# Mutating a minibinder against a Fictibacillus DUF4362 protein

The target was a DUF4362 domain-containing protein from Fictibacillus.

Target sequence: MKLFGFVLLAGAIFFSGCENLGAIRVEDKNGEFKNPMGFNSFFKDVQDQTESKLTFIKYGIEGQRSVEKITYDGDSLKVHQTVDKKFVEEYKCDGIEKQNKQDEFIFVLTDCKDSLKNIELVTVPIEKMKY

Starting binder sequence: DEIDKEVEKVEKEVKKYSEEFAEEIRRVFESFSKDLDKNLSEDLIEKFYRKAMEVLNERKEELSEETFNNIREEIVVLMWKLLSLRKRRKASQ

Predicted starting complex, target first:
């Protein structure tokens, strides 16, 4: 009984620190972004080799809710995508780039899957990224 | 080729419920395949999705609610897989 209580406390601290406090949440609802600076924060964490989690929510043309969970473990990025809670795909990438174009930032996942292909994560208008 | 593989997966899942409907999904894809191969745009992916959903809705009274929803979910997943493939192609430029 006492041992179970101690284990649960340690487990709760462990889970809370890993799953809930570290996740950066960003949304794109048809070009209307919530917390778009979160992409830049996640990018910086990866560049600093700091473990980080990003939850990126997008909506389909009929309101389908896509959730991309991207976990950087200090070495690589793991991407897990669902739509309306149904599995779409999962893959790994080596890194992330931030590309500056005329009026937008483009975040690109680099060297993904077995083919070393890049995947465009998101394009954000520069005016949306201002503080 | 990559697009055909994803459509085959959806066709196989739909076939569990209706072979005739799986063939209709294949025919919808084939009507878009040339254009999708040439330009995998969000607009074209949306048009493909909408046509597939139109075909599904025409059969709504023939399907149980569970079967209808299962097939709808597979078509939605296919749309998002095509959007993911587009992201890979854009990033290659």
């Amino acid at each position: 009984m006492k041992l179970f209580g101690f284990v649960l406390l340690a487990g709760a601290i462990f889970f809370s620190g890993c799953e809930n406090l570290g996740a950066i949440r960003v949304e794109d609802k048809n070009g209307e972004f919530k917390n778009p600076m979160g992409f830049n924060s996640f990018f910086k964490d990866v560049q600093d080799q700091t473990e980080s989690k990003l939850t990126f929510i997008k909506y389909g043309i009929e309101g389908q809710r896509s959730v991309e969970k991207i976990t950087y473990d200090g070495d690589s990025l793991k991407v897990h995508q669902t739509v309306d809670k149904k599995f779409v795909e999962e893959y790994k990438c080596d890194g992330i780039e931030k590309q500056n174009k005329q009026d937008e930032f483009i975040f690109v996942l680099t060297d993904c899957k077995d083919s070393l292909k890049n995947i465009e994560l998101v394009t954000v208008p520069i005016e949306k990224m201002k503080y | 080729d990559e697009i055909d593989k994803e459509v085959e997966k959806v066709e196989k899942e739909v076939k569990k419920y209706s072979e005739e409907f799986a063939e209709e999904i294949r025919r919808v894809f084939e009507s878009f395949s040339k254009d999708l191969d040439k330009n995998l745009s969000e607009d074209l992916i949306e048009k493909f999705y909408r046509k597939a959903m139109e075909v599904l809705n025409e059969r709504k009274e023939e399907l149980s609610e569970e079967t209808f929803n299962n097939i709808r979910e597979e078509i939605v997943v296919l749309m998002w897989k095509l959007l993911s493939l587009r992201k890979r192609r854009k990033a290659s430029q």

All structures were computed, so every effect on binding described here is a prediction and not a measurement.

## The end of helix 4 and the target strand around Glu120

Step 1 changed binder alanine 91 to phenylalanine, and the variant was predicted to bind about as tightly as the parent, meaning the best design so far. Ala91 lay against target Asn118, Ile119 and Glu120. The ring reached target Val108 but left Ile119, and binder Lys87 lost its backbone hydrogen bond to Glu120. Gains and losses may have cancelled, and alanine stayed.

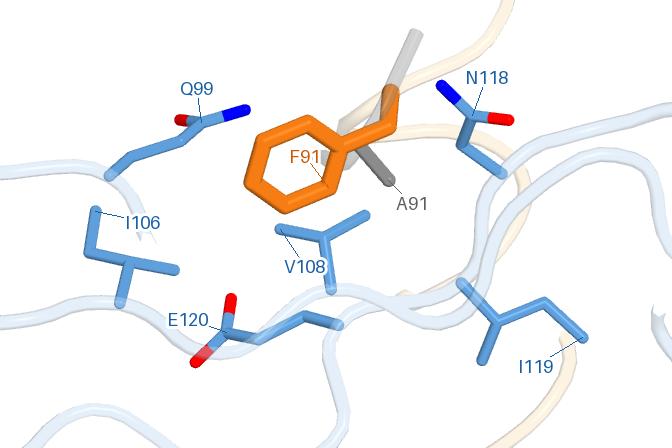
Alanine 91 to phenylalanine near target Val108, Asn118, Ile119 and Glu120, with the old side chain gray, the new one orange and target residues blue. Throughout, dashed lines are the polar contacts of just the one model drawn; the discussion ignores those that don't recur across predictions.

Given lysine 87 to arginine in step 2, the binder was expected to surpass the parent. Both residues formed a salt bridge with target Glu68, sat near the like charge of Lys58, and bonded backbone to backbone with Glu120. Arginine also rested against target Ile119 and Glu120 and added a hydrogen bond to the Glu120 backbone. Its longer reach and extra donors probably explained the gain, and Arg87 was carried forward.

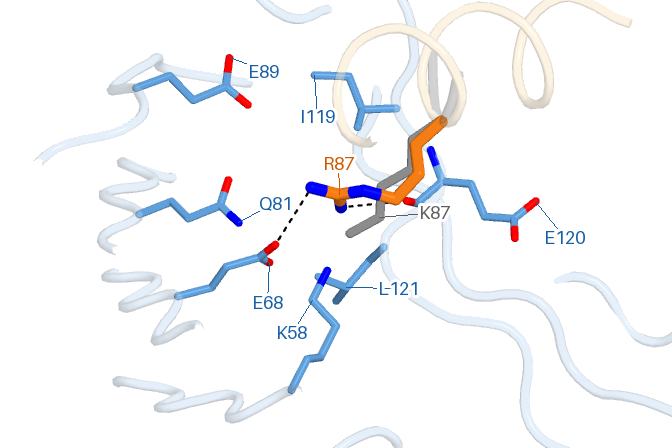
Lysine 87 to arginine, with target Lys58, Glu68, Ile119 and Glu120.

Step 3 combined arginine 87 to leucine, arginine 88 to tyrosine and lysine 90 to glutamate; predicted affinity fell far below the parent's. The binder could not be placed reliably, so its new contacts were unknown. In the parent, Arg87 and Lys90 paired with target Glu68 and Glu120, while Arg88 leaned on target Leu116 and Ile119. Removing positive charge opposite those glutamates plausibly hurt, though no mutation could be blamed alone. None was kept.

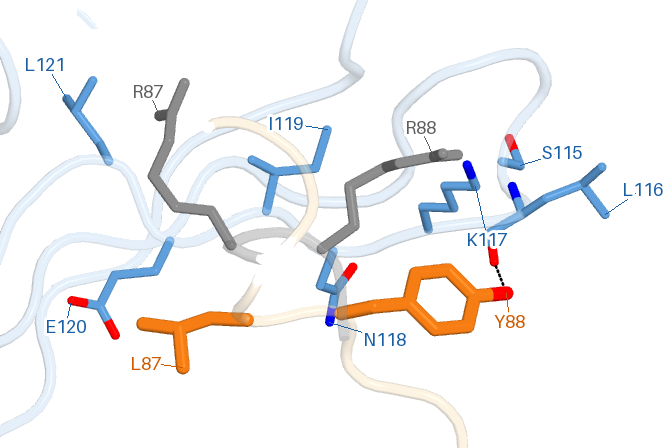
Arginine 87 to leucine and arginine 88 to tyrosine, beside target Ser115 through Leu121.

In step 4, tyrosine 49 to phenylalanine, arginine 88 to glutamine and lysine 90 to glutamate together weakened predicted binding. On helix 3, Phe49 still touched target Ile61 and Glu62 but, lacking the hydroxyl, lost the hydrogen bonds to Glu62 and Gln64. Gln88 traded target Leu116 for Lys117, and Glu90 replaced the salt bridge to target Glu120 with a close like charge. Binder Glu2 gained a salt bridge to target Lys117, while binder Met79 left Ile61. Lost hydrogen bonds and charge repulsion were both plausible causes, and the set was discarded.

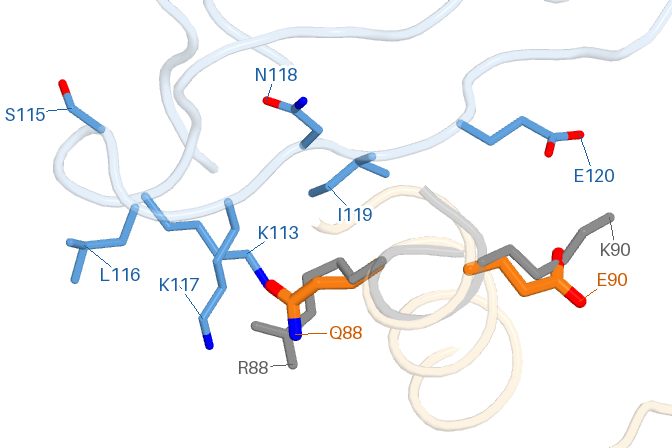
Arginine 88 to glutamine and lysine 90 to glutamate, with target Leu116, Lys117, Ile119 and Glu120.

Step 5, serine 92 to asparagine, amounted to a predicted improvement. Serine, near the binder's C terminus, had no lasting contact with the target. Asparagine settled against target Lys117 and Asn118 and hydrogen bonded to the Asn118 backbone. The longer amide side chain probably helped fasten the helix tip to this loop, and Asn92 joined the parent.

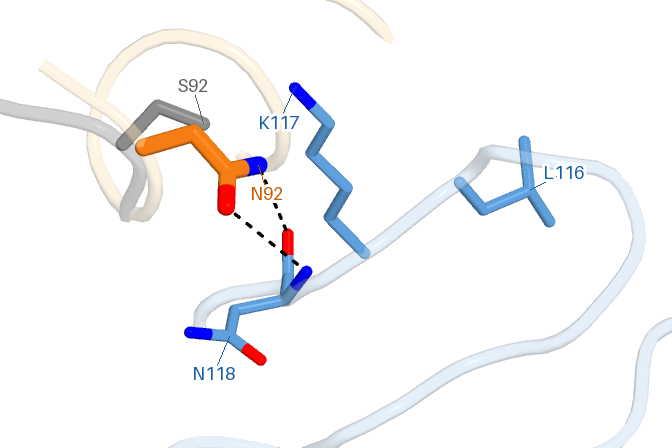
Serine 92 to asparagine, with target Leu116, Lys117 and Asn118.

## Along helix 4

Once asparagine 70 was changed to glutamate in step 6, binding was expected to stay level with the parent. Neither side chain engaged the target steadily from this earlier part of the helix, so the new charge had no evident partner. Asn70 remained.

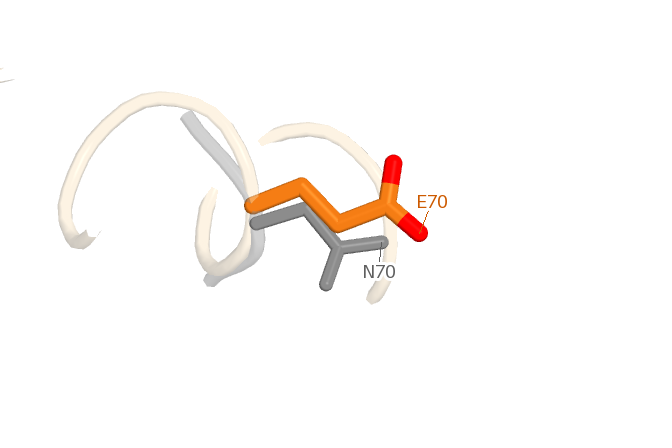
Asparagine 70 to glutamate, with no target residue close enough to draw.

The asparagine 92 to alanine variant of step 7 was predicted to bind less tightly than the parent. Alanine lost the contacts with target Lys117 and Asn118, including the hydrogen bond. Like serine, it seemed too short to hold the loop, which supported the reading of step 5. Asn92 was retained.

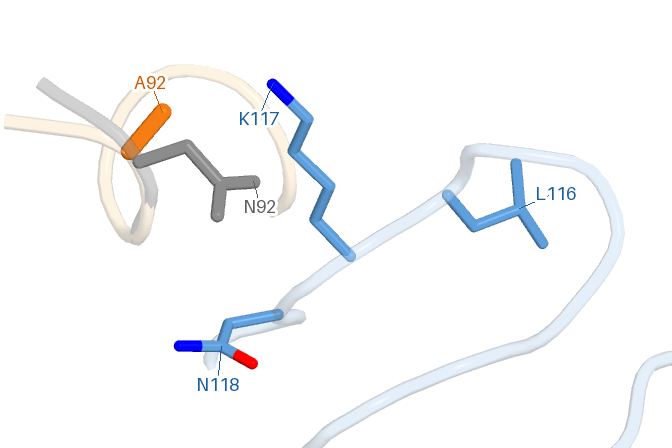
Asparagine 92 to alanine, with target Leu116, Lys117 and Asn118.

With serine 84 changed to histidine in step 8, the variant was expected to equal the parent. Serine hydrogen bonded to target Glu89, whereas histidine lay against Glu89, Tyr91 and Ile119. Binder Lys81 gained a salt bridge to Glu89 and a hydrogen bond to the target Val88 backbone, but binder Glu6 came near the like charge of Glu89. The exchange appeared even, and Ser84 stayed.

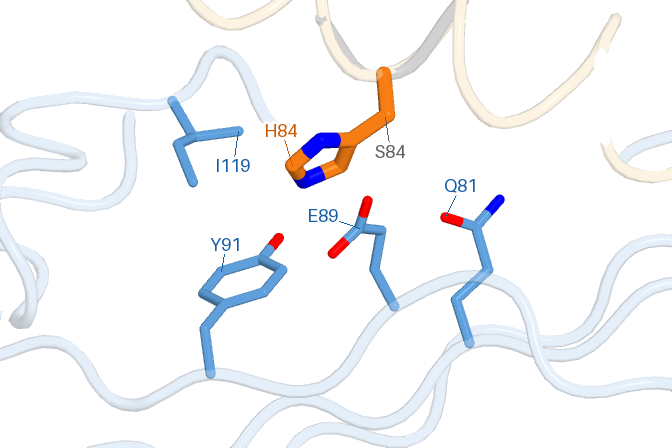
Serine 84 to histidine, with target Gln81, Glu89, Tyr91 and Ile119.

## The target's Ile61 loop and neighboring strands

Step 9 changed glutamate 46 to glutamine on helix 3; computed affinity matched the parent's. Both residues rested on target Ile61, suggesting that this contact with a nonpolar side chain did not need the charge. Glu46 was kept.

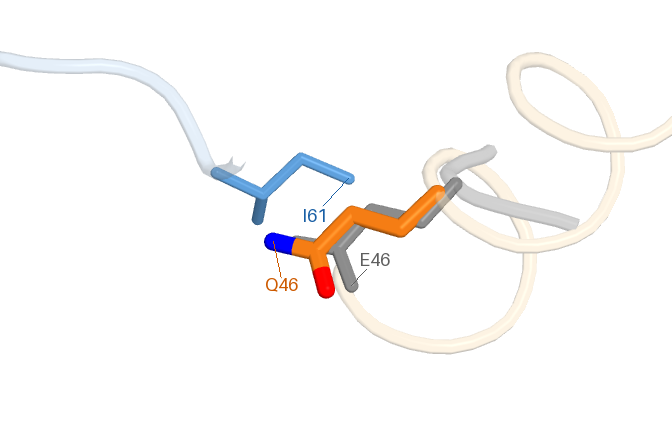
Glutamate 46 to glutamine, beside target Ile61.

In step 10, arginine 50 to leucine, tryptophan 80 to phenylalanine and lysine 81 to arginine together strengthened predicted binding. Arg50 on helix 3 had only grazed target Ile61 and Glu62, whereas leucine sat against Glu62. On helix 4, Phe80 kept target Gly60, Ser66, Val83 and Val88, gave up Lys58 and Tyr59, and gained Gln64. Arg81 hydrogen bonded to the backbone of Val88, a residue that lysine had simply touched. A better fit of the smaller ring, closer leucine packing or the new bond could each have helped, but none was tested alone. All three mutations were carried forward.

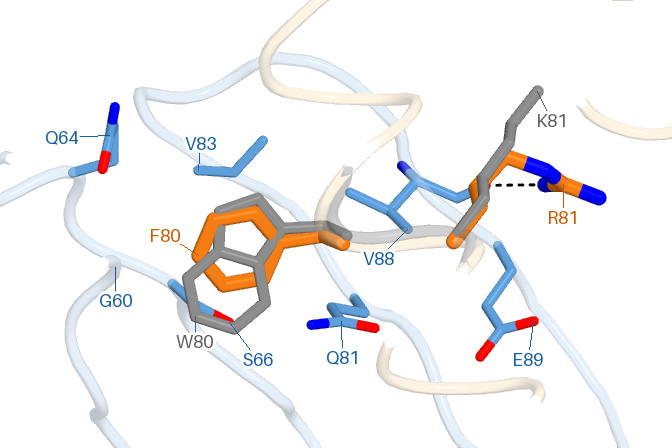
Tryptophan 80 to phenylalanine and lysine 81 to arginine, with target Gly60, Gln64, Ser66, Val83 and Val88.

Step 11, glutamate 73 to glycine on helix 4, came out as a neutral change in predicted binding. Glutamate had lain against target Lys86 in a salt bridge, and glycine scarcely reached it. The ion pair may have been worth little, as is common where water competes for the charges. Glu73 stayed.

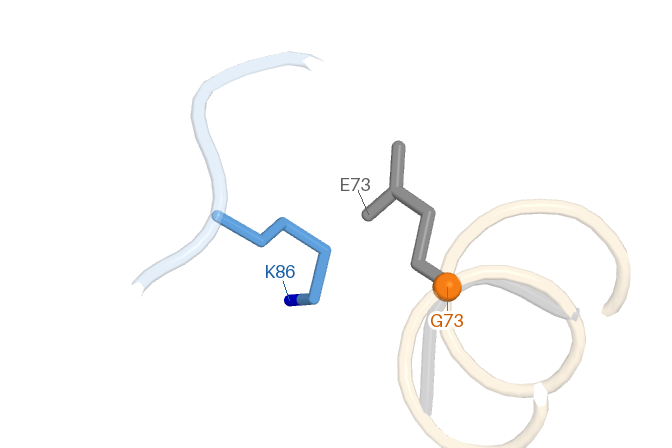
Glutamate 73 to glycine, beside target Lys86.

## The rim of the interface and beyond

When step 12 tried asparagine 70 to glutamate on the newer parent, binding was again expected to hold level. Neither residue made steady contact with the target, and the mutation was not adopted.

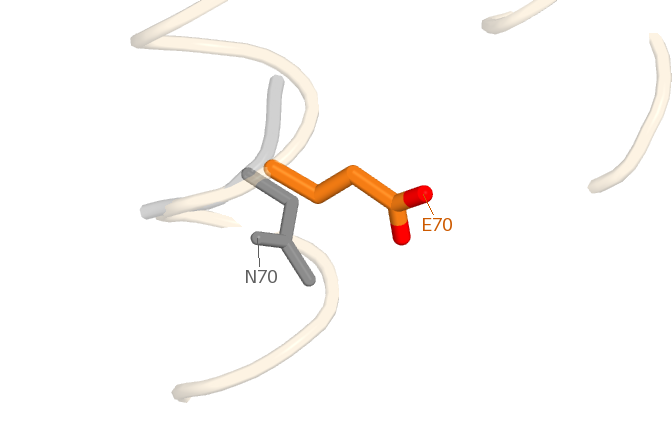
Asparagine 70 to glutamate, with no target residue within drawing range.

In step 13, the asparagine 57 to lysine variant was modeled as binding about as tightly as the parent. Asparagine, on helix 3, had no stable target partner. Lysine only brushed target Glu62 and formed no salt bridge, so the opposite charges probably stayed too loosely associated to matter. Asn57 remained.

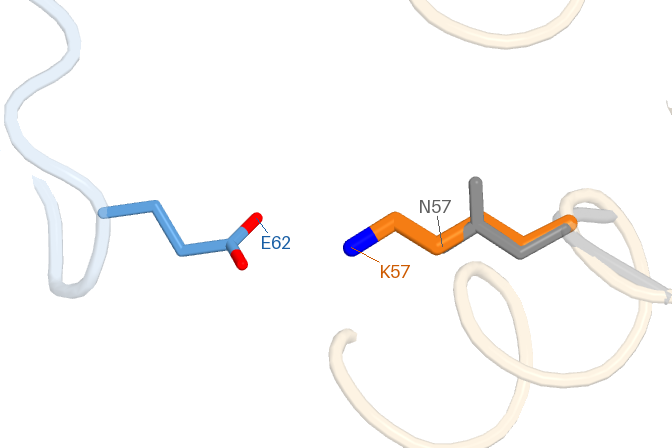
Asparagine 57 to lysine, with target Glu62.

Given lysine 15 to arginine in step 14, the binder was expected to match the parent. This helix 1 position kept its charge and had no regular target contact before or after. Lys15 was left in place.

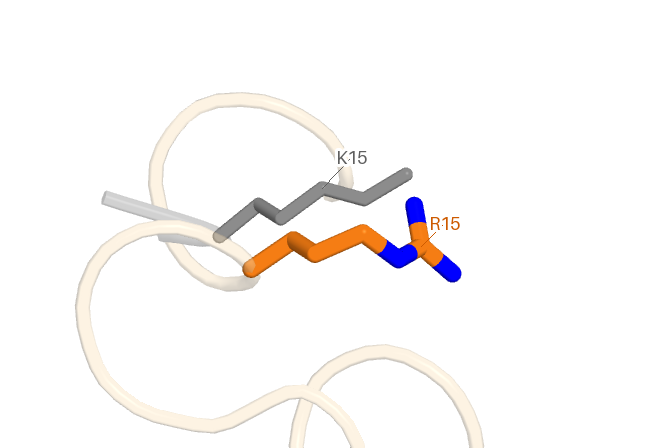
Lysine 15 to arginine, with no target residue near enough to show.

## The target-facing side of helix 4

Step 15 changed valine 76 to serine; predicted affinity was similar to the parent's. Valine nestled against target Gln64 and Val83, while serine hydrogen bonded to Gln64. Binder Leu50, Glu74 and Val77 also picked up contacts with target Ile61, Lys86 and Val88, respectively. These additions may have offset the lost packing, and Val76 was retained.

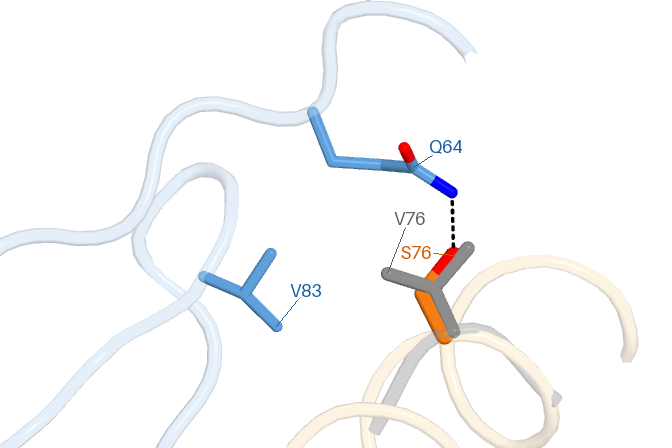
Valine 76 to serine, with target Gln64 and Val83.

In step 16, arginine 88 to isoleucine left predicted binding essentially unchanged. Isoleucine kept target Ile119 and exchanged Leu116 for Lys117, while binder Arg81 gained a salt bridge to target Glu89. Nonpolar contact may therefore have mattered more than charge at position 88. Arg88 stayed.

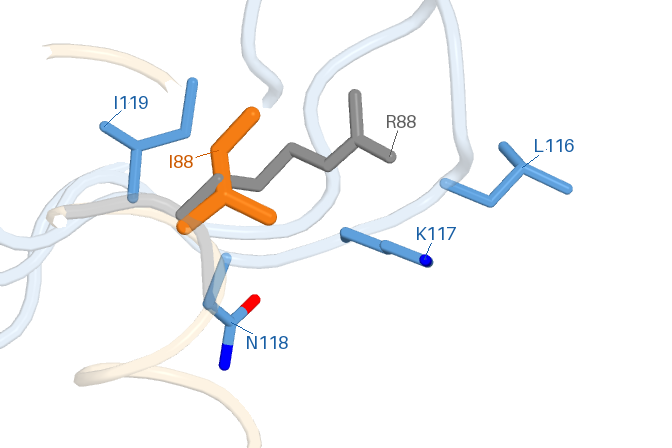
Arginine 88 to isoleucine, with target Leu116 through Ile119.

Step 17, valine 76 to lysine, was neutral in the prediction. Lysine kept target Gln64, lost Val83 and formed a salt bridge with Asp84, but binder Glu73 now lay near that same negative charge. The new attraction may have been cancelled by repulsion and lost packing, so the parent stood.

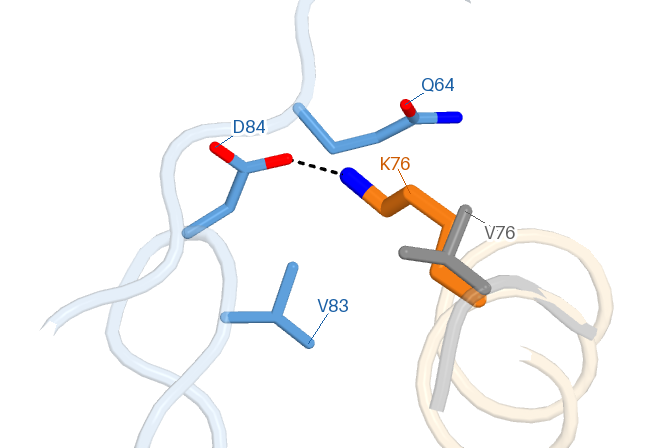
Valine 76 to lysine, with target Gln64, Val83 and Asp84.

## The whole interface

The best design was the one made in step 10, which carried Leu50, Phe80, Arg81, Arg87 and Asn92. It was predicted to bind far better than the starting design, and its interface was modeled with confidence.

Final binder sequence: DEIDKEVEKVEKEVKKYSEEFAEEIRRVFESFSKDLDKNLSEDLIEKFYLKAMEVLNERKEELSEETFNNIREEIVVLMFRLLSLRRRRKANQ

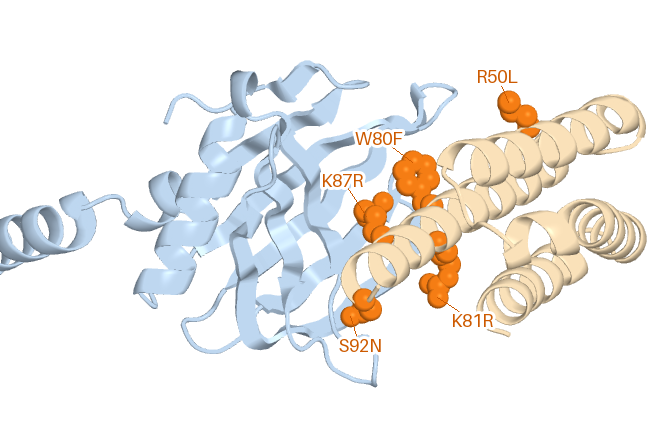
The final complex, with the target pale blue, the binder pale orange and side chains that differ from the start as orange spheres.

The predictions favored a binder whose helix 4 engaged the target's backbone as well as its side chains. The clearest preferences were arginine at binder position 87, linking target Glu68 with the Glu120 backbone, and asparagine at 92, reaching the Asn118 backbone. Leucine at 50, phenylalanine at 80 and arginine at 81 were favored as a group, supplying nonpolar contact with the Ile61 loop and nearby strands and a hydrogen bond to the target Val88 backbone. Binder Tyr49, with its hydroxyl, and Lys90, with its positive charge, appeared worth preserving, although both were changed only in combinations.

The changes to avoid, on these predictions, were a small side chain at binder position 92 and the joint removal of positive charge from 87, 88 and 90. Glutamate at 90, opposite target Glu120, was suspect because it appeared in both losing combinations. The single mutations tried at binder positions 15, 46, 57, 70, 73, 76, 84, 88 and 91 were tolerated but brought no predicted gain, even when they added bulk or a salt bridge.